Nanobody design against a ribonuclease P protein

The target is the protein component of ribonuclease P from Alphaproteobacteria, part of the enzyme that trims precursor tRNAs.

Target sequence: MRRRADFLALRQAQGCSTKSFLAVKRPRNDDDSTIRFGFTVTKKIGKAVRRNRIRRRLREAARAVGPGHGEPGCDYVLIARAAAADRGWSALLDDLRRALLSLARNPK

Starting nanobody: QWQLVESGGGLVQAGGSLRLSCTASGRFKNLVVEGWYRQTAGNEREWVAYIYSGGSTEYADSVKGRFTISRDNAKNTVYLQMNSLKPEDTAVYYCAAYSEKLVPKDFIILKLSWGQGTPVTVSS

Computed backbone of the complex, before any changes:
Amino acid sequence: MRRRADFLALRQAQGCSTKSFLAVKRPRNDDDSTIRFGFTVTKKIGKAVRRNRIRRRLREAARAVGPGHGEPGCDYVLIARAAAADRGWSALLDDLRRALLSLARNPK
Amino acid sequence: QWQLVESGGGLVQAGGSLRLSCTASGRFKNLVVEGWYRQTAGNEREWVAYIYSGGSTEYADSVKGRFTISRDNAKNTVYLQMNSLKPEDTAVYYCAAYSEKLVPKDFIILKLSWGQGTPVTVSS
């Protein structure tokens, strides 16, 4: 519950848009050094199978890229675009790396 | 539940080699990646290398071609082979691990855990 409320607040923050998603960052300002990612995949994108594919791909991208490029103590929300389902795997990882780098440079 | 213990640091001349070890005293659950960071006095810790649970590796540009990370799953040990060492490699080296907490499929939580560090000095 607390994690969901935190992610809802993130939807109003400034973001970094890529072909695959809009990424939003919010530092938590707590003593917890975890990195948290939430994935929003709306019904507008498609049927349940396609939405589950997108969630799986974004989750795996966050697993791969988060340790090296995510900031400890921060929450991120990836708001999916339809392209996330079929984006080349290397390109999806690059999208996330660039988004995380951009969000670090522009903390507002 | 578990601790990371580093070893293998020391003093070495430039151009030399060291092998660092990081042993987990318990079992990691939902391990995503293990790796190494380093820290010089007055600076933040910087990433050096990762080895993922599936075996793939990733390195910081400053160490590519000189450092090699490997893992022995039977011993719960990760190694960092450091070759062609430079004075700029002088730092305290920390073992680190990211684990994933069990959460709903529309989230992922990555927890970072650290060892106590092992100092490495590279003299010119």

The site on the target comprises a strand from I35 to F39, an arginine-bearing helix, and a loop from P67 to P72. Numbering runs sequentially along each chain and follows no antibody scheme. All structures and binding effects here come from computation rather than experiment. Each round modifies the best design so far, called the reference.

Round 1. Q: What happens when the binder's CDR3 takes Y98L, D106S and F107Y together? A: Predicted affinity decreases sharply. In the reference, Y98 lies against target I35 and P67, D106 makes a backbone hydrogen bond with target F39, and F107 rests on target G38. The variant cannot be placed reliably, so its contacts are unknown and no single substitution can be blamed.

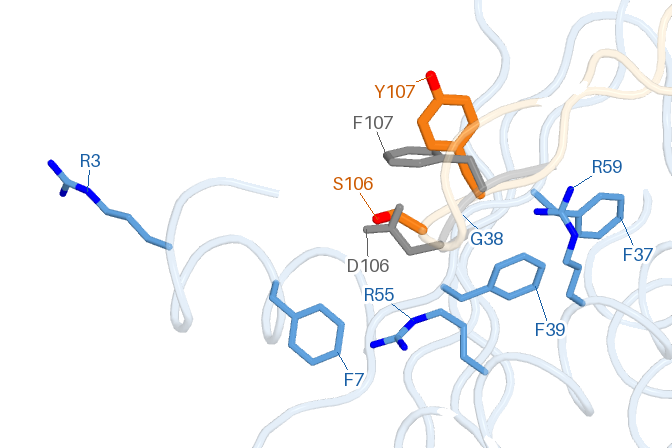
F107Y and D106S near target G38, F39 and R55, with old side chains gray, new ones orange and target residues blue. Each close-up shows one of several predicted models, with close polar atoms joined by dashes; the text counts only contacts that most of the models share.

Round 2. Q: Does I108L, which only moves a methyl group in CDR3, matter? A: It is predicted to boost binding, and the variant becomes the reference. Both isomers hydrogen bond with the backbone of target F37 and nestle against F37, F39 and R63. Leucine also reaches target R59 and A62. Branching farther from the backbone probably suits this space between strand and helix.

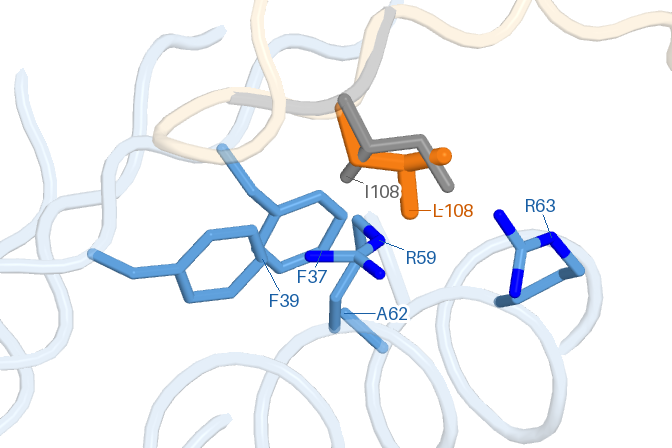
I108L among target F37, F39, R59, A62 and R63.

Round 3. Q: What if F107G removes the neighboring ring? A: The design ranks far lower. Phenylalanine covers target G38, whereas glycine only grazes target F37, F39 and R59. Since G38 has no side chain, it plausibly offers a flat surface for a ring. Glycine gives up that packing and may also loosen CDR3.

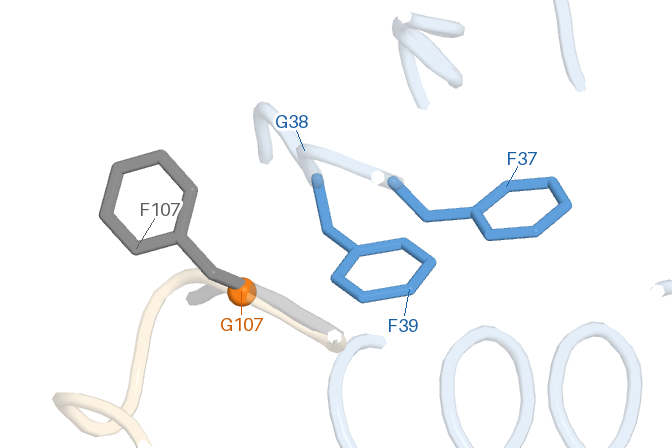
F107G beside target F37, G38 and F39.

Round 4. Q: How does D106N, which turns an acid into an amide, fare? A: Predicted affinity is essentially unchanged, and the reference stays. Asparagine keeps the backbone hydrogen bond with target F39 but loses the salt bridge to target R55. Binder K105 also no longer sits near the like charge of R55, so either the bridge is worth little or the two effects offset each other.

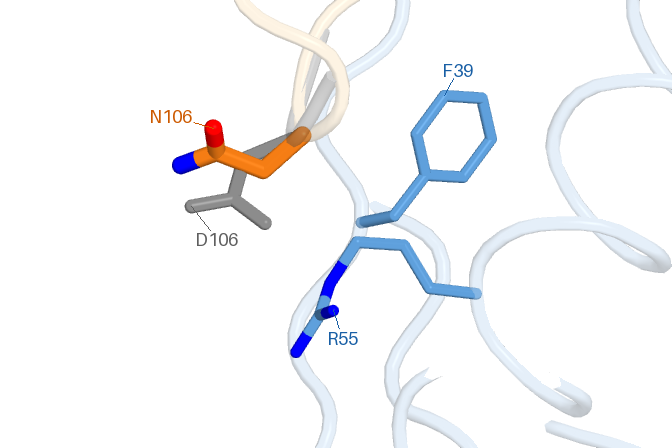
D106N with target F39 and R55.

Round 5. Q: What comes of combining Y52F and S56R in CDR2 with F107G? A: Predicted affinity decreases greatly. In the reference, Y52 just brushes target A64 and G68, S56 has no consistent partner, and F107 covers target G38. No dependable binding geometry emerges for the variant. F107G alone could account for the fall, so we learn little about the CDR2 substitutions.

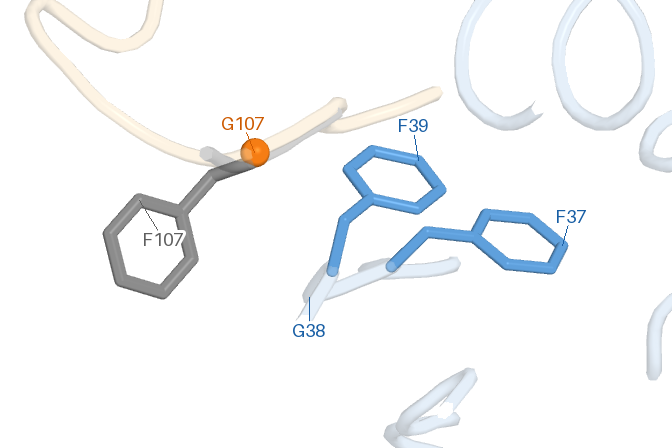
F107G at the target strand of F37, G38 and F39.

Round 6. Q: What does E100I do by trading a CDR3 charge for a hydrocarbon? A: It is predicted to diminish binding. Glutamate forms a salt bridge with target R63, while isoleucine merely leans on that arginine. Nonpolar contact here seems a poor replacement for an opposite charge.

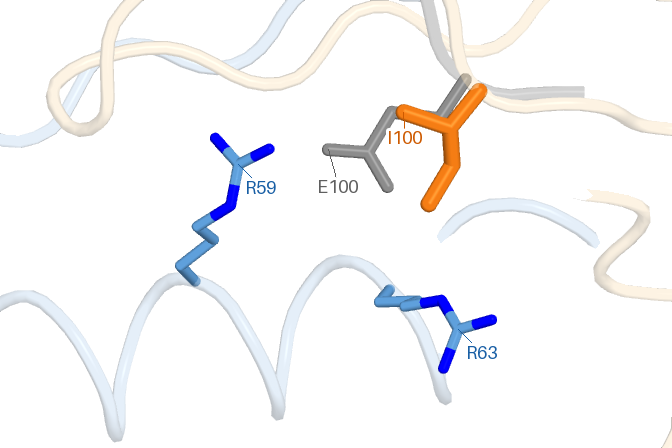
E100I near target R59 and R63.

Round 7. Q: How about V33A in CDR1, with I109T and L112I in CDR3? A: Predicted affinity increases greatly, and all three substitutions enter the reference. A33 keeps valine's contact with target P67. T109 only skims target T34, I35 and R36, where isoleucine lay against T34 and R36. I112 settles against target S33, I35 and P72, whereas leucine had no lasting contact. Elsewhere, framework W47 meets target G68 and H69, and binder K105 moves clear of target R55. On the other hand, binder E44 nears the like charge of target E71, and binder Y98 and K111 release target I35 and T34, respectively. The new packing by I112 and W47 is a plausible cause, but the three substitutions cannot be credited separately.

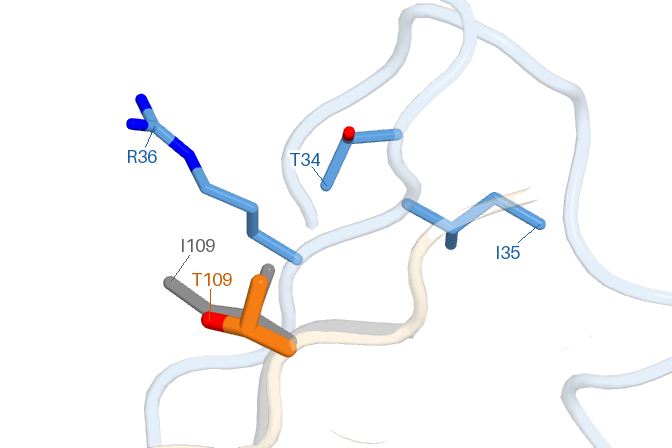
I109T alongside target T34, I35 and R36.

Round 8. Q: What follows from shortening the acid with E100D? A: The design ranks about level, so E100 remains. Aspartate preserves the salt bridge with target R63 and adds one with target R59. Set beside E100I, this suggests that the negative charge matters more than side-chain length, and that an extra bridge need not add anything.

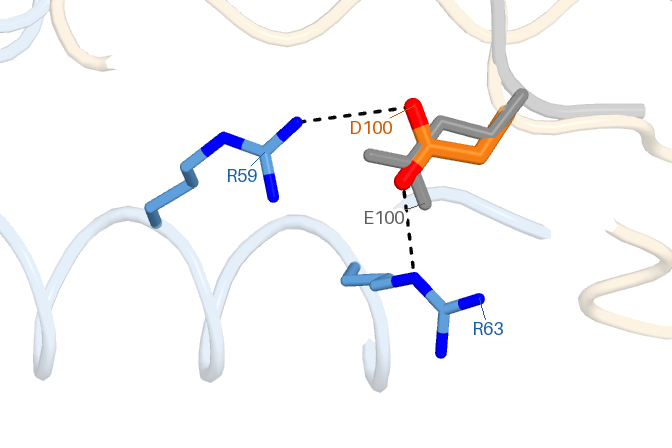
E100D with target R59 and R63.

Round 9. Q: What if L110G strips a side chain from CDR3? A: Predicted binding hardly moves, and the reference keeps leucine. Glycine retains the backbone hydrogen bond with target I35 but gives up packing against target G66 and P67. Other contacts shuffle: binder Y52 replaces A33 against target P67, and binder E100 replaces V32 in packing against target R63. These shifts may compensate.

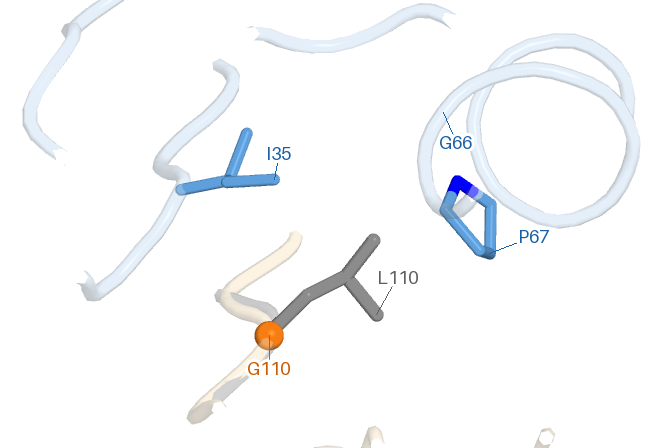
L110G near target I35, G66 and P67.

Round 10. Q: Where do V32E, Y98E and L108Y together leave the design? A: It ranks much lower. In the reference, V32 touches target R63, Y98 engages target P67 and G68, and L108 sits between the target's strand and helix. The variant's placement is too uncertain to assign contacts. Tyrosine may crowd that space, and the acids may be costly to bury, but both ideas are conjecture.

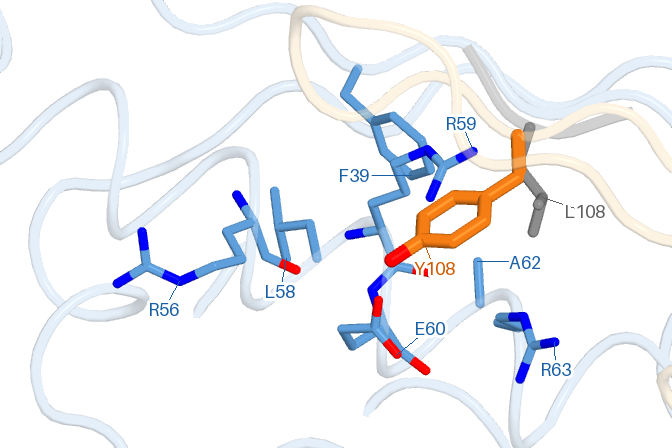
L108Y, with the variant laid onto the earlier design's pose, among target F39, R59, A62 and R63.

Round 11. Q: And a smaller side chain, with L108V alone? A: This is predicted to diminish binding severely. Valine keeps the backbone hydrogen bond with target F37 and picks up target R59, but no longer packs against F37. Nearby, binder D106 loses both its backbone bond to target F39 and its salt bridge to target R55. Valine and isoleucine both branch at the beta carbon and both trail leucine, suggesting that leucine's shape helps seat this stretch of CDR3.

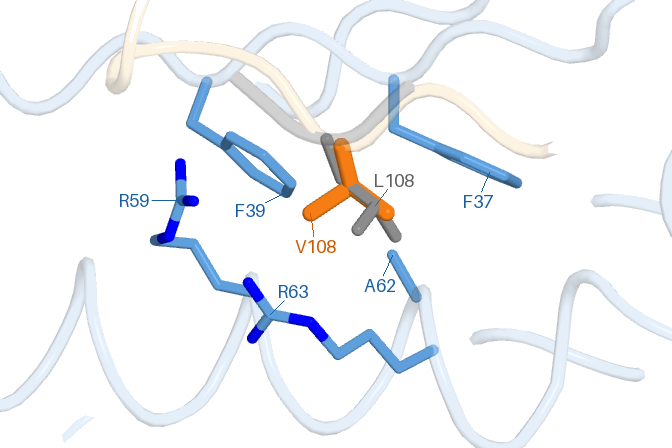
L108V among target F37, F39, R59, A62 and R63.

Round 12. Q: What is the effect of Y98A on its own? A: Predicted affinity holds roughly steady, and the reference stands. Alanine still touches target P67 but loses tyrosine's hydrogen bond to the backbone of target G68. Binder Y37 and Y52 gain hydrogen bonds to the backbones of target P67 and G68, respectively, so other tyrosines may be filling in.

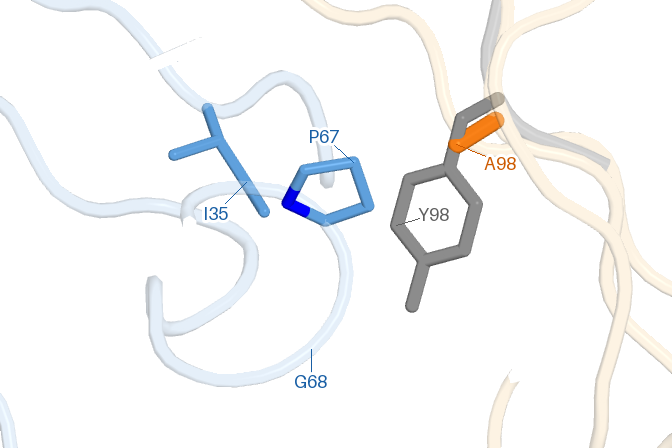
Y98A beside target I35, P67 and G68.

Round 13. Q: How does T109N, one polar residue for another, compare? A: It ranks lower. Asparagine rests against target R36, which threonine only skims, yet binder Y50 and Y98 lose their hydrogen bonds to the backbones of target A64 and G68. Threonine generally favors an extended strand more than asparagine does, which may matter here. The local contacts alone do not explain the decline.

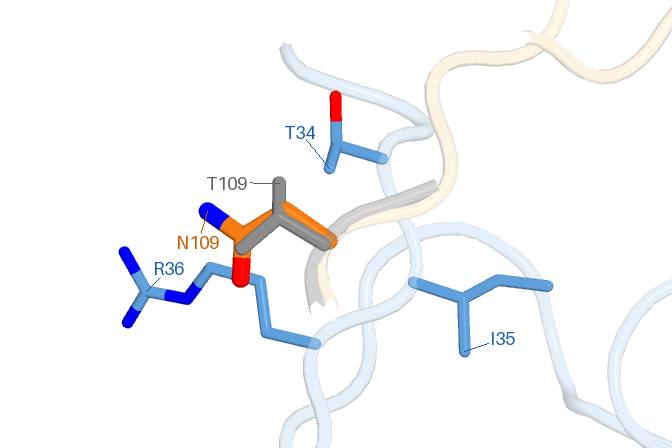
T109N alongside target T34, I35 and R36.

Round 14. Q: What do K105W, F107V and T109I do as a set? A: Predicted affinity decreases. Tryptophan removes a positive charge near target R59 but finds no stable partner. Valine loses the ring's contact with target G38, while I109 regains packing against target T34 and R36. Binder I112 and W114 also lose interactions with target S33. The missing ring is a likely contributor, though its share is not isolated.

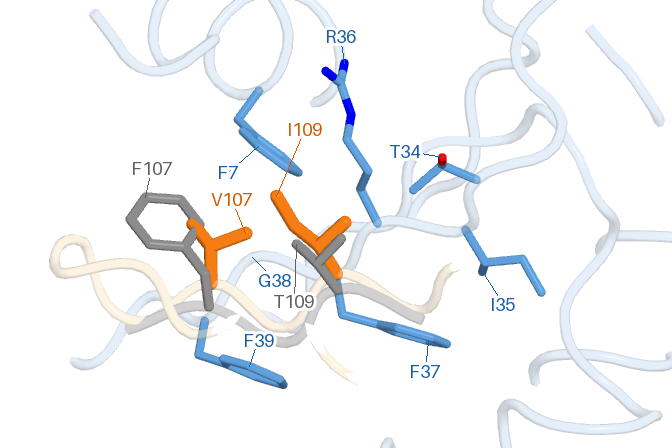
F107V and T109I along the target from T34 to F39.

Round 15. Q: Suppose we make V103S, D106N and F107G at once? A: The combination is predicted to diminish binding. Binder position 103 has no regular contact before or after. N106 lies against target R55 without the salt bridge or the backbone bond to target F39. G107 trades packing on target G38 for a hydrogen bond from its backbone to target R59. The drop is milder than with F107G alone, but the reference differs, so we cannot infer a rescue.

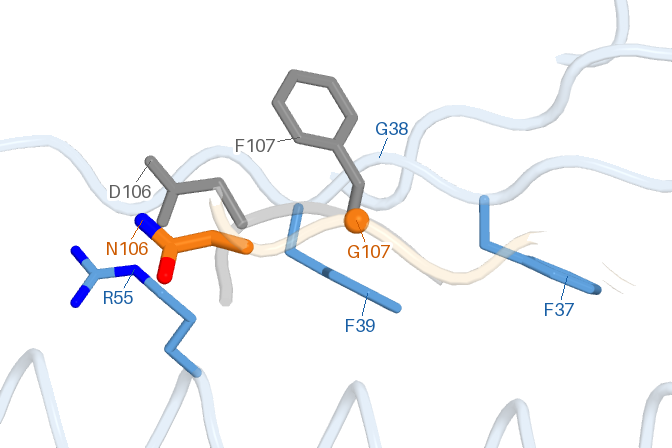
F107G and D106N near target F37, G38, F39 and R55.

Round 16. Q: What does the isomer swap L110I bring? A: Predicted affinity decreases steeply. Both residues hydrogen bond with the backbone of target I35 and lie against target G66 and P67, so their own contacts offer no explanation. Elsewhere, binder Y50 and Y98 lose hydrogen bonds to target A64 and G68, and binder K105 approaches the like charge of target R55. Since glycine is tolerated, the trouble may be a beta branch that nudges the interface out of position.

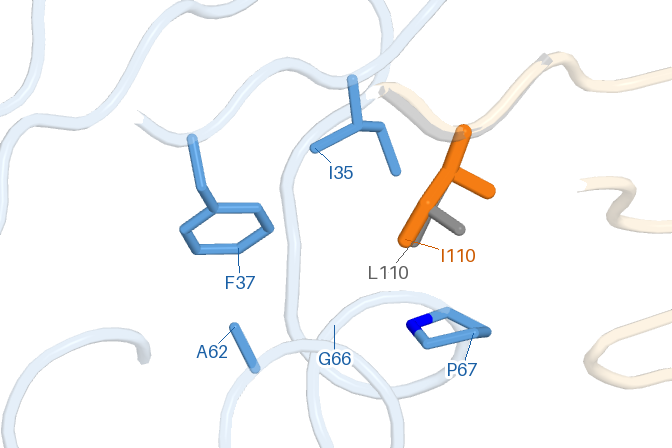
L110I among target I35, F37, A62, G66 and P67.

The best design is the one from round 7. It carries V33A, I108L, I109T and L112I, ranks far higher than the start, and has a confidently predicted interface.

Final nanobody: QWQLVESGGGLVQAGGSLRLSCTASGRFKNLVAEGWYRQTAGNEREWVAYIYSGGSTEYADSVKGRFTISRDNAKNTVYLQMNSLKPEDTAVYYCAAYSEKLVPKDFLTLKISWGQGTPVTVSS

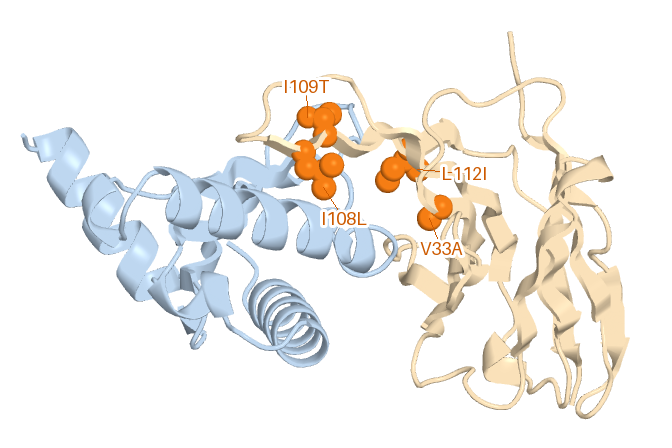
The whole final complex, with the target pale blue, the binder pale orange and side chains that differ from the start as orange spheres.

What, then, does this target want? The predictions favor a CDR3 that runs along the target strand, with binder positions 106, 108 and 110 bonding backbone to backbone with target F39, F37 and I35. They favor phenylalanine at binder 107 over target G38, leucine at 108 between strand and helix, and an acid of either length at 100 facing target R63. Binder A33, T109 and I112 are favored as a group, in a model where binder W47 and Y50 lie against the target loop.

In the binder, D106N, Y98A and L110G are each tolerated singly. The predictions argue against removing the ring at 107, replacing the acid at 100 with a hydrocarbon, putting asparagine at 109, or placing beta-branched side chains at 108 or 110. Along this strand, equally hydrophobic residues can differ greatly in predicted affinity, so shape deserves as much attention as polarity.